# Fitting a helical minibinder to a heavy-metal-associated domain

Target, a heavy-metal-associated domain-containing protein from an Acidimicrobiia bacterium: MEATKTDGSDAARDNSELWFDVSGMTCGSCAAHIEKVLSEQAGVAEVAVDLAANRARVKLDTPGPVDRLTEAVEEIGYGLTPV

Starting binder, 94 residues: SELRRMLRALDRQRRAMVRRSSRFIRRHPRNARAGRREYERNRRARIASFQLIDELKARYAGDPEAQALIDRVQEDWERDFIRVNREILRIIRQ

Structure prediction before any mutation:
Amino acid sequence: MEATKTDGSDAARDNSELWFDVSGMTCGSCAAHIEKVLSEQAGVAEVAVDLAANRARVKLDTPGPVDRLTEAVEEIGYGLTPV
Amino acid sequence: SELRRMLRALDRQRRAMVRRSSRFIRRHPRNARAGRREYERNRRARIASFQLIDELKARYAGDPEAQALIDRVQEDWERDFIRVNREILRIIRQ
């Protein structure tokens, strides 16, 4: 029987941690640009972009607008899809 | 030079994107489906152009003057892509 949720949550981590597949990212300067744009969005505490895996992790201070993250990244030419 | 020829080709592709998309925006300001196709066309063109930019940065590594020229072309491409495709995205998302 299943005992443990792997999505663990506690009061100290009420902020959302979100994972995304990133499309169109082909180089380190692309990764840096995506990191900058995501970090500039309201409520974003941490961003990590992994070029080799085509993945981004975003930690939010405030439960928030996933659509805004996706839209901001689309404006600079990349796709961002929740995992 | 080979570098300058390649950079001029990148500039031509950027200008072509801007012209086509500016025309699209004027003629079809409410056609979200066509807007999605136009955006996707532009996004594919950006991917191809930035792949070439990456290759040039690698080929001319250790040449600061070449790197500065490549960076300028990349900045122009990024600026124009964002400016034009924000308008297309507004058509898509209205």

## The site

The target site comprises S23 on a strand, the loop from G24 to C27, the helix that follows, and a second helix ending in E74, E75 and I76 before a loop at G77 and Y78. Binder helix 2 initially reaches from target C27 to target E74, while helix 3 lies along the second target helix. All structures and effects on binding described here are computed predictions, not laboratory measurements.

## Around target E74 to Y78

The first design combines E78Q, I82L and R93Q, and scores below the starting binder. In the original, binder E78 grazes target H33, I82 rests on target I76, and R93 contacts target E71 and forms a salt bridge with target E74. Neutral glutamine cannot keep that bridge, but with no reliable pose, the three effects cannot be separated.

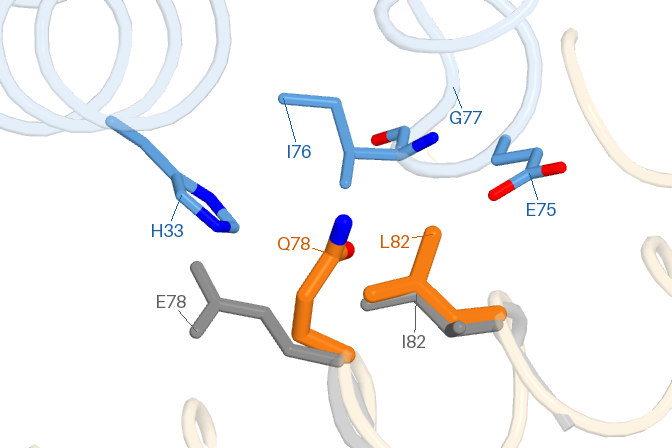
I82L and E78Q overlaid on the earlier pose near target H33 and I76, with old side chains gray, new ones orange and target residues blue. Each close-up shows one of several predicted models, with close polar atoms joined by dashes; the text counts only contacts that most of the models share.

Y39L, R46A and F81E together make a poorer predicted binder. They remove Y39's hydrogen bond to the target E74 backbone, R46's bonds to target I76 and Y78, and the F81 ring lying on target I76 and G77. The placement becomes uncertain, and any of these losses could contribute.

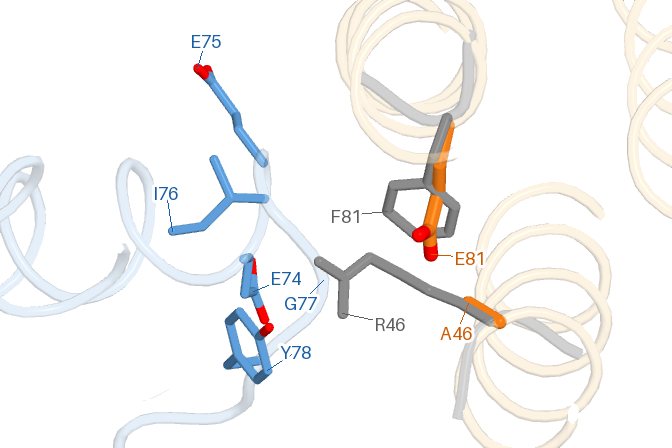
F81E and R46A overlaid on the earlier pose near target I76, G77 and Y78.

R46N scores above the start and becomes the running best. Asparagine keeps the hydrogen bond to the target I76 backbone but gives up arginine's contacts with target Y78. Binder R36 also loses its salt bridge to target E74, and R43 its bond to target S23. A short amide may make the backbone bond with less flexibility to surrender than a long arginine.

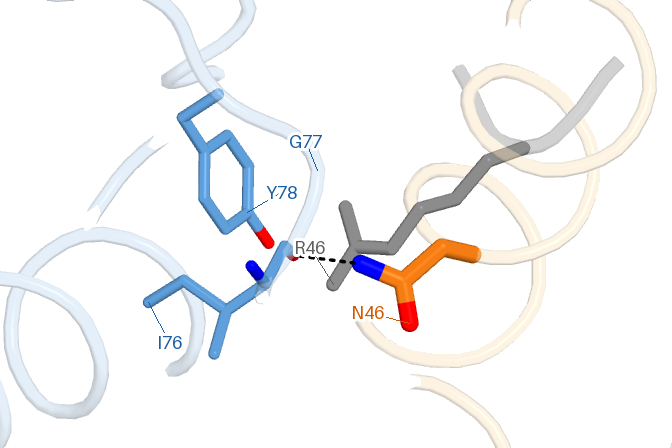
R46N beside target I76, G77 and Y78.

Shortening the same residue, N46A, gives a far poorer predicted binder with no dependable pose. Alanine's methyl group cannot hydrogen-bond to the target I76 backbone, which suggests that this bond helps anchor helix 2. N46 stays.

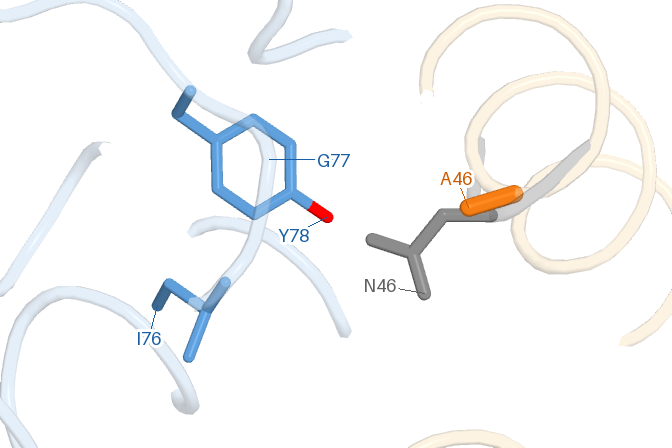
N46A beside target I76, G77 and Y78.

## Helix 1 and the ends of the interface

S22E scores level with the running best and is not kept. Neither serine nor glutamate at this helix 1 position makes a lasting target contact, so the added charge seems to matter little.

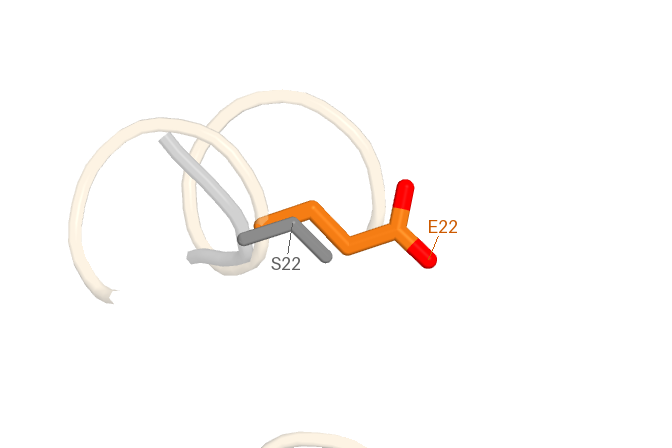
S22E, with no target residue close enough to draw.

With D54S and R93K, the design scores below the running best. Binder D54 sits against target C27 and S29, hydrogen-bonding to both the backbone and side chain of S29. Serine retains only the C27 contact. At the other end, lysine preserves the salt bridge to target E74 but loses arginine's packing on target E71, so both ends give something up.

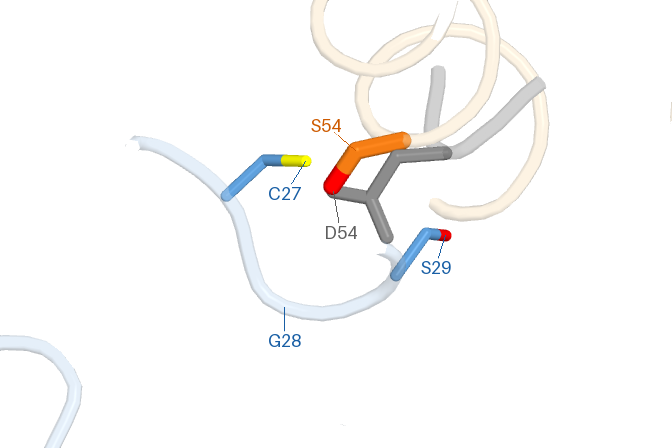
D54S beside target C27, G28 and S29.

Pairing Y39F with D54S produces a much poorer predicted binder. Phenylalanine lacks the hydroxyl that bonds to the target E74 backbone, and serine again replaces the partner of target S29. Weakening helix 2 at two distant points may be why no convincing pose emerges.

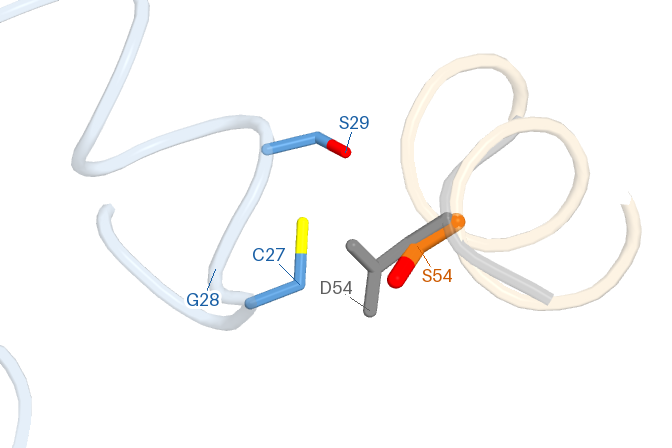
D54S overlaid on the earlier pose near target C27, G28 and S29.

## The end of the second target helix

The combination Y39K, F81V and I82Y scores far below the running best. Besides replacing the tyrosine at target E74, it shrinks the ring covering target E75, I76 and G77 and enlarges its neighbor on I76. The packing may no longer fit, though the pose is too uncertain to tell.

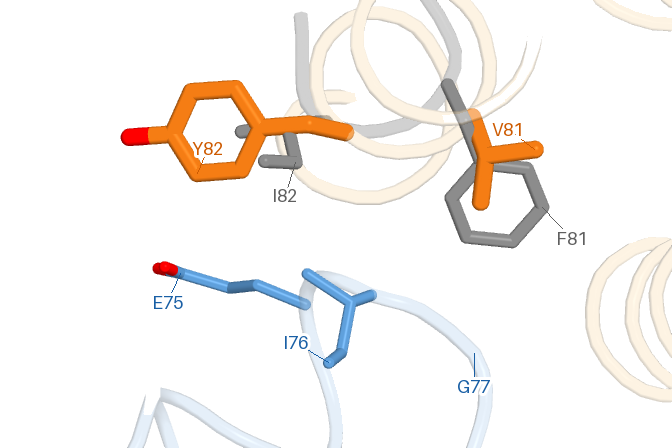
F81V and I82Y beside target E75, I76 and G77.

Y39R with F81Y is also a far poorer predicted binder, without a trustworthy placement. Arginine might seem suited to acidic target E74, but binder Y39 bonds to that residue's backbone rather than its charge. Tyrosine at binder 81 adds a hydroxyl that may be hard to accommodate near target I76 and G77. Either change could be responsible.

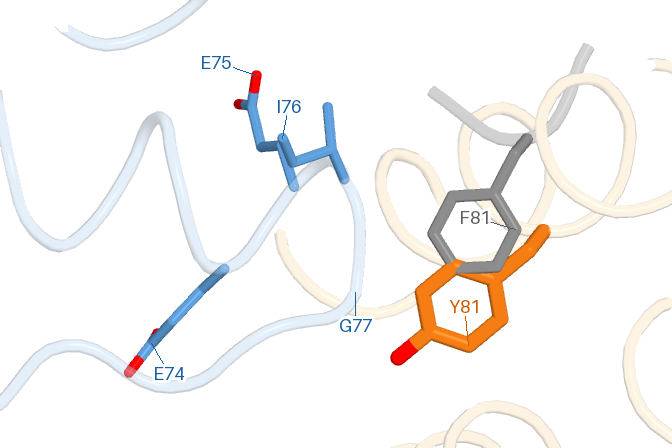
F81Y beside target E74, E75, I76 and G77.

Y39Q alone scores about the same as the running best, and tyrosine stays. Glutamine has no steady target contact, so the bond to the target E74 backbone disappears. Meanwhile, binder N85 gains hydrogen bonds to the backbones of target E74 and E75, which may compensate. The tyrosine is evidently replaceable in this setting.

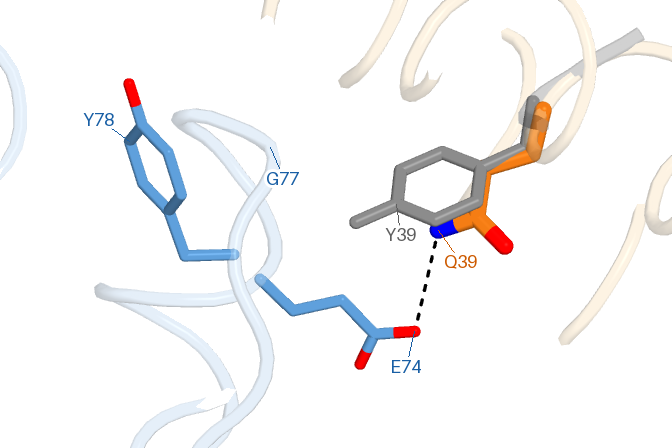
Y39Q near target E74, G77 and Y78.

## The T26 loop and the H33 helix

Q51S, E78Q and R93M together score well below the running best. Beforehand, binder Q51 hydrogen-bonds to target T26, E78 leans on target H33, and R93 pairs with target E74. Serine may be too short to reach T26, and methionine cannot form a salt bridge, but no firm pose is available to distinguish the causes.

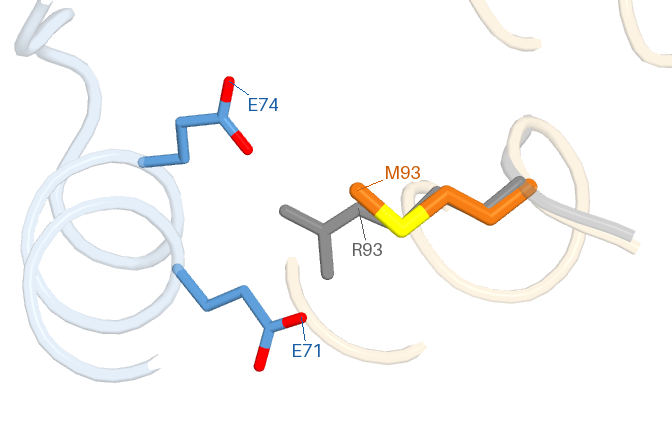
R93M overlaid on the earlier pose near target E71 and E74.

E38L with Q51E gives a better predicted binder, and both enter the running best. Binder position 38 has no steady target contact before or after. Glutamate at binder 51 keeps the hydrogen bond to target T26 and now packs against it too, while binder R43 gains bonds to the side chain and backbone of target S23. A carboxylate accepts hydrogen bonds well, though leucine could also help by stabilizing helix 2.

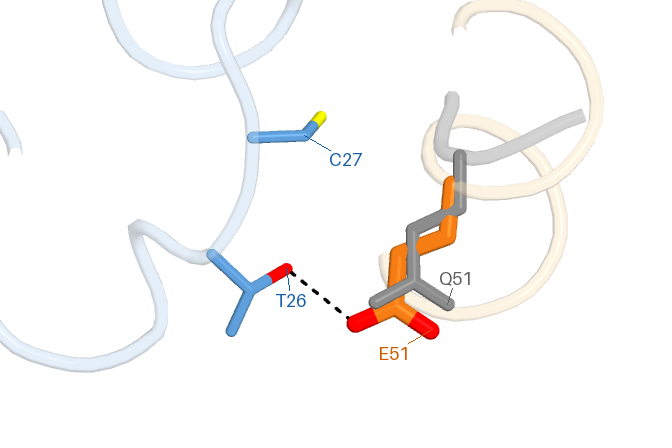
Q51E beside target T26 and C27.

The design carrying Y39H and E51L scores below the running best. Histidine only brushes target E74, and leucine lies against target T26 and C27 without a hydrogen bond. Binder R43 loses its bonds to target S23, and F81 loses contact with target E75. Binder N85 again picks up the backbones of target E74 and E75, apparently too little to offset these losses.

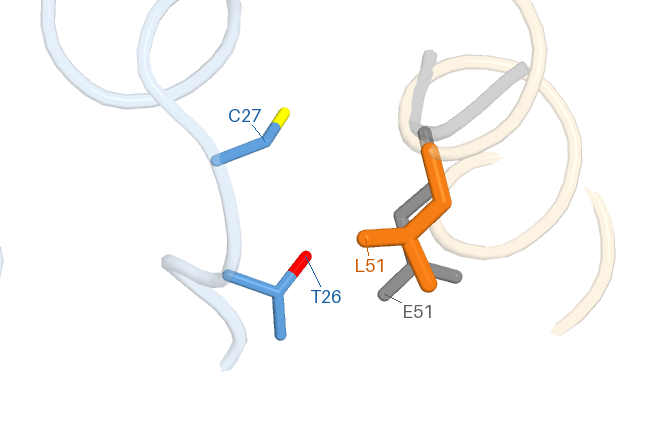
E51L beside target T26 and C27.

Q74D, E78F and N85S yield a better predicted binder, and all three carry forward. Binder D74 hydrogen-bonds to target H33, where glutamine had no stable contact. F78 extends glutamate's contact with target H33 to target V37 and I76, plausibly covering a nonpolar patch between the helices. S85 bonds to the target E75 backbone, where asparagine made no steady contact. Binder F50 also settles on target H33, while R43 lets go of target S23. The gain belongs to the three changes as a group.

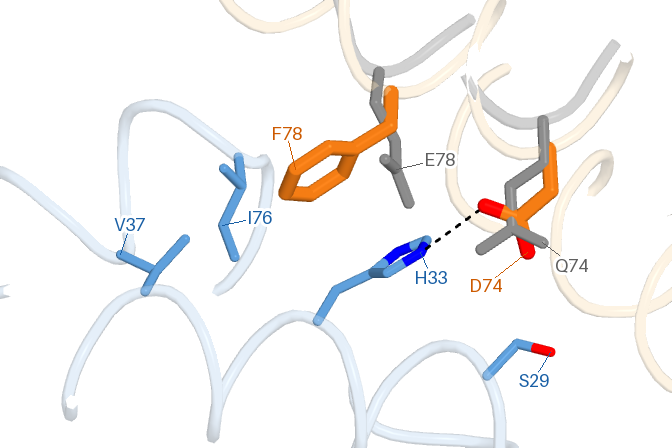
E78F and Q74D beside target S29, H33, V37 and I76.

Y39E, F50R and E51D score far below the new running best, leaving the pose unresolved. The changes put an acid near target E74, replace the ring on target H33 with a flexible cation, and shorten the side chain reaching target T26. Repulsion, lost packing and insufficient reach are all possible explanations.

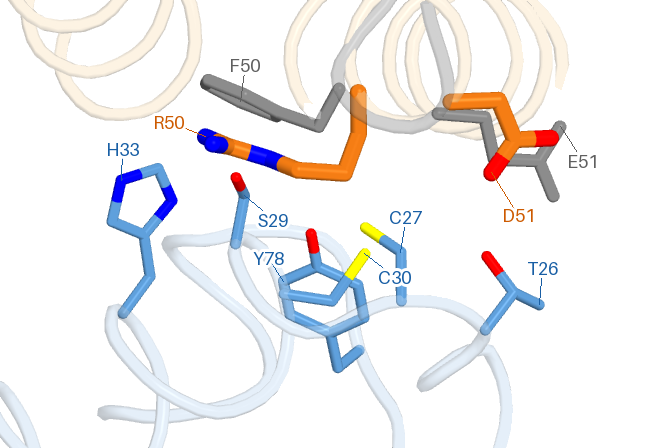
F50R and E51D overlaid on the earlier pose near target T26, C27 and H33.

On its own, D54S makes a far poorer predicted binder. Serine still touches target C27 but loses every contact with target S29. Farther away, binder R43 loses a bond to the target G77 backbone, and F81 loses contact with target E75. Aspartate is well suited to accepting bonds from exposed backbone NH groups at the start of a helix, where S29 sits, and may thereby steady the whole interface.

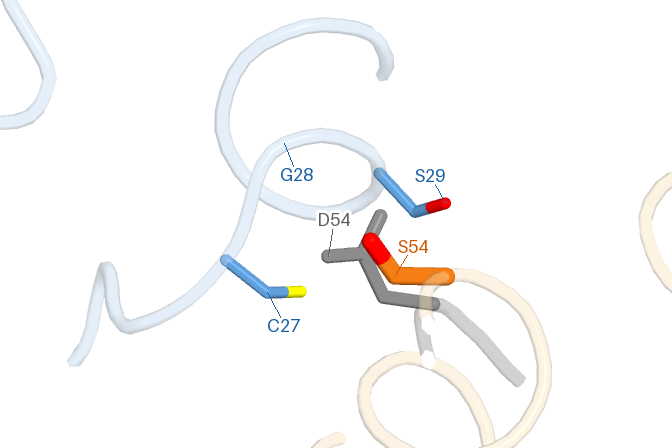
D54S beside target C27, G28 and S29.

D74M scores below the running best. Methionine packs against target H33 in place of aspartate's hydrogen bond, and binder F81 again loses contact with target E75. This side of the histidine appears to prefer a polar partner.

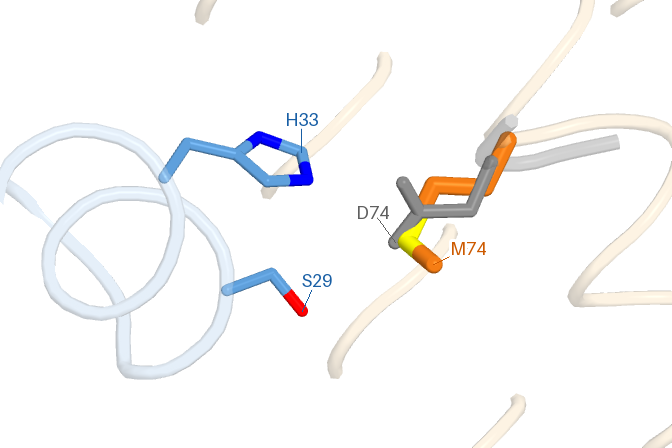
D74M beside target S29 and H33.

## Beside target I76

I82Q scores above the running best and is kept. Both side chains pack against target I76, so the contacts do not explain the gain.

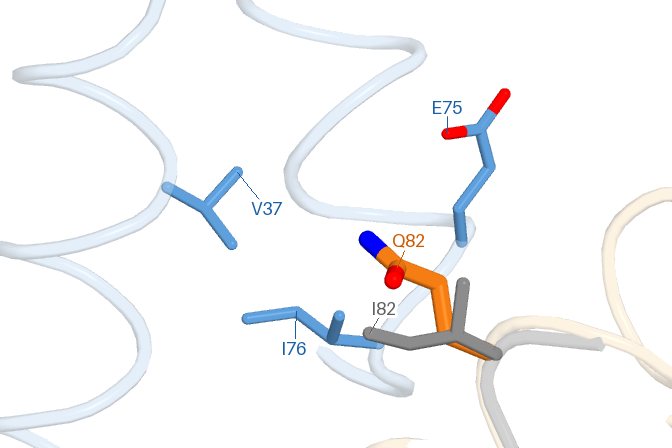
I82Q beside target V37, E75 and I76.

That design is the best overall, a far better predicted binder than the start, with a confidently modelled interface. It carries E38L, R46N, Q51E, Q74D, E78F, I82Q and N85S.

Final binder: SELRRMLRALDRQRRAMVRRSSRFIRRHPRNARAGRRLYERNRRANIASFELIDELKARYAGDPEAQALIDRVDEDWFRDFQRVSREILRIIRQ

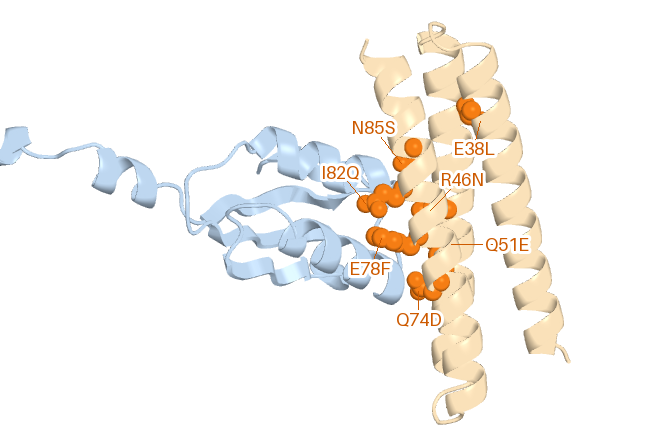
The final complex, with the target pale blue, the binder pale orange and side chains differing from the start as orange spheres.

## What this target wants

The predictions favor short polar side chains at particular anchor points. Single changes support binder N46 at the target I76 backbone, D54 at target S29 and D74 at target H33. Binder E51 at target T26 and S85 at the target E75 backbone fit the same hydrogen-bonding pattern, although both arrive with other changes.

The favored design also uses aromatic packing, with binder F50 on target H33, F78 across target H33, V37 and I76, and F81 over target E75 to G77. None of these rings is tested alone. Next to them, binder 82 does better with glutamine than isoleucine.

Along the acidic edge, binder R86 and R93 form salt bridges with target E75 and E74 respectively, though R86 also lies near the like charge of target R68. Binder L89 packs against both glutamates, I47 rests on target G24 and Y78, and R43 bonds to the target G77 backbone. Binder Y39 reaches the target E74 backbone, but glutamine is tolerated there.

The clearest substitutions to avoid are alanine at binder 46, serine at 54 and methionine at 74. Each removes a hydrogen-bonding partner that the predictions favor keeping.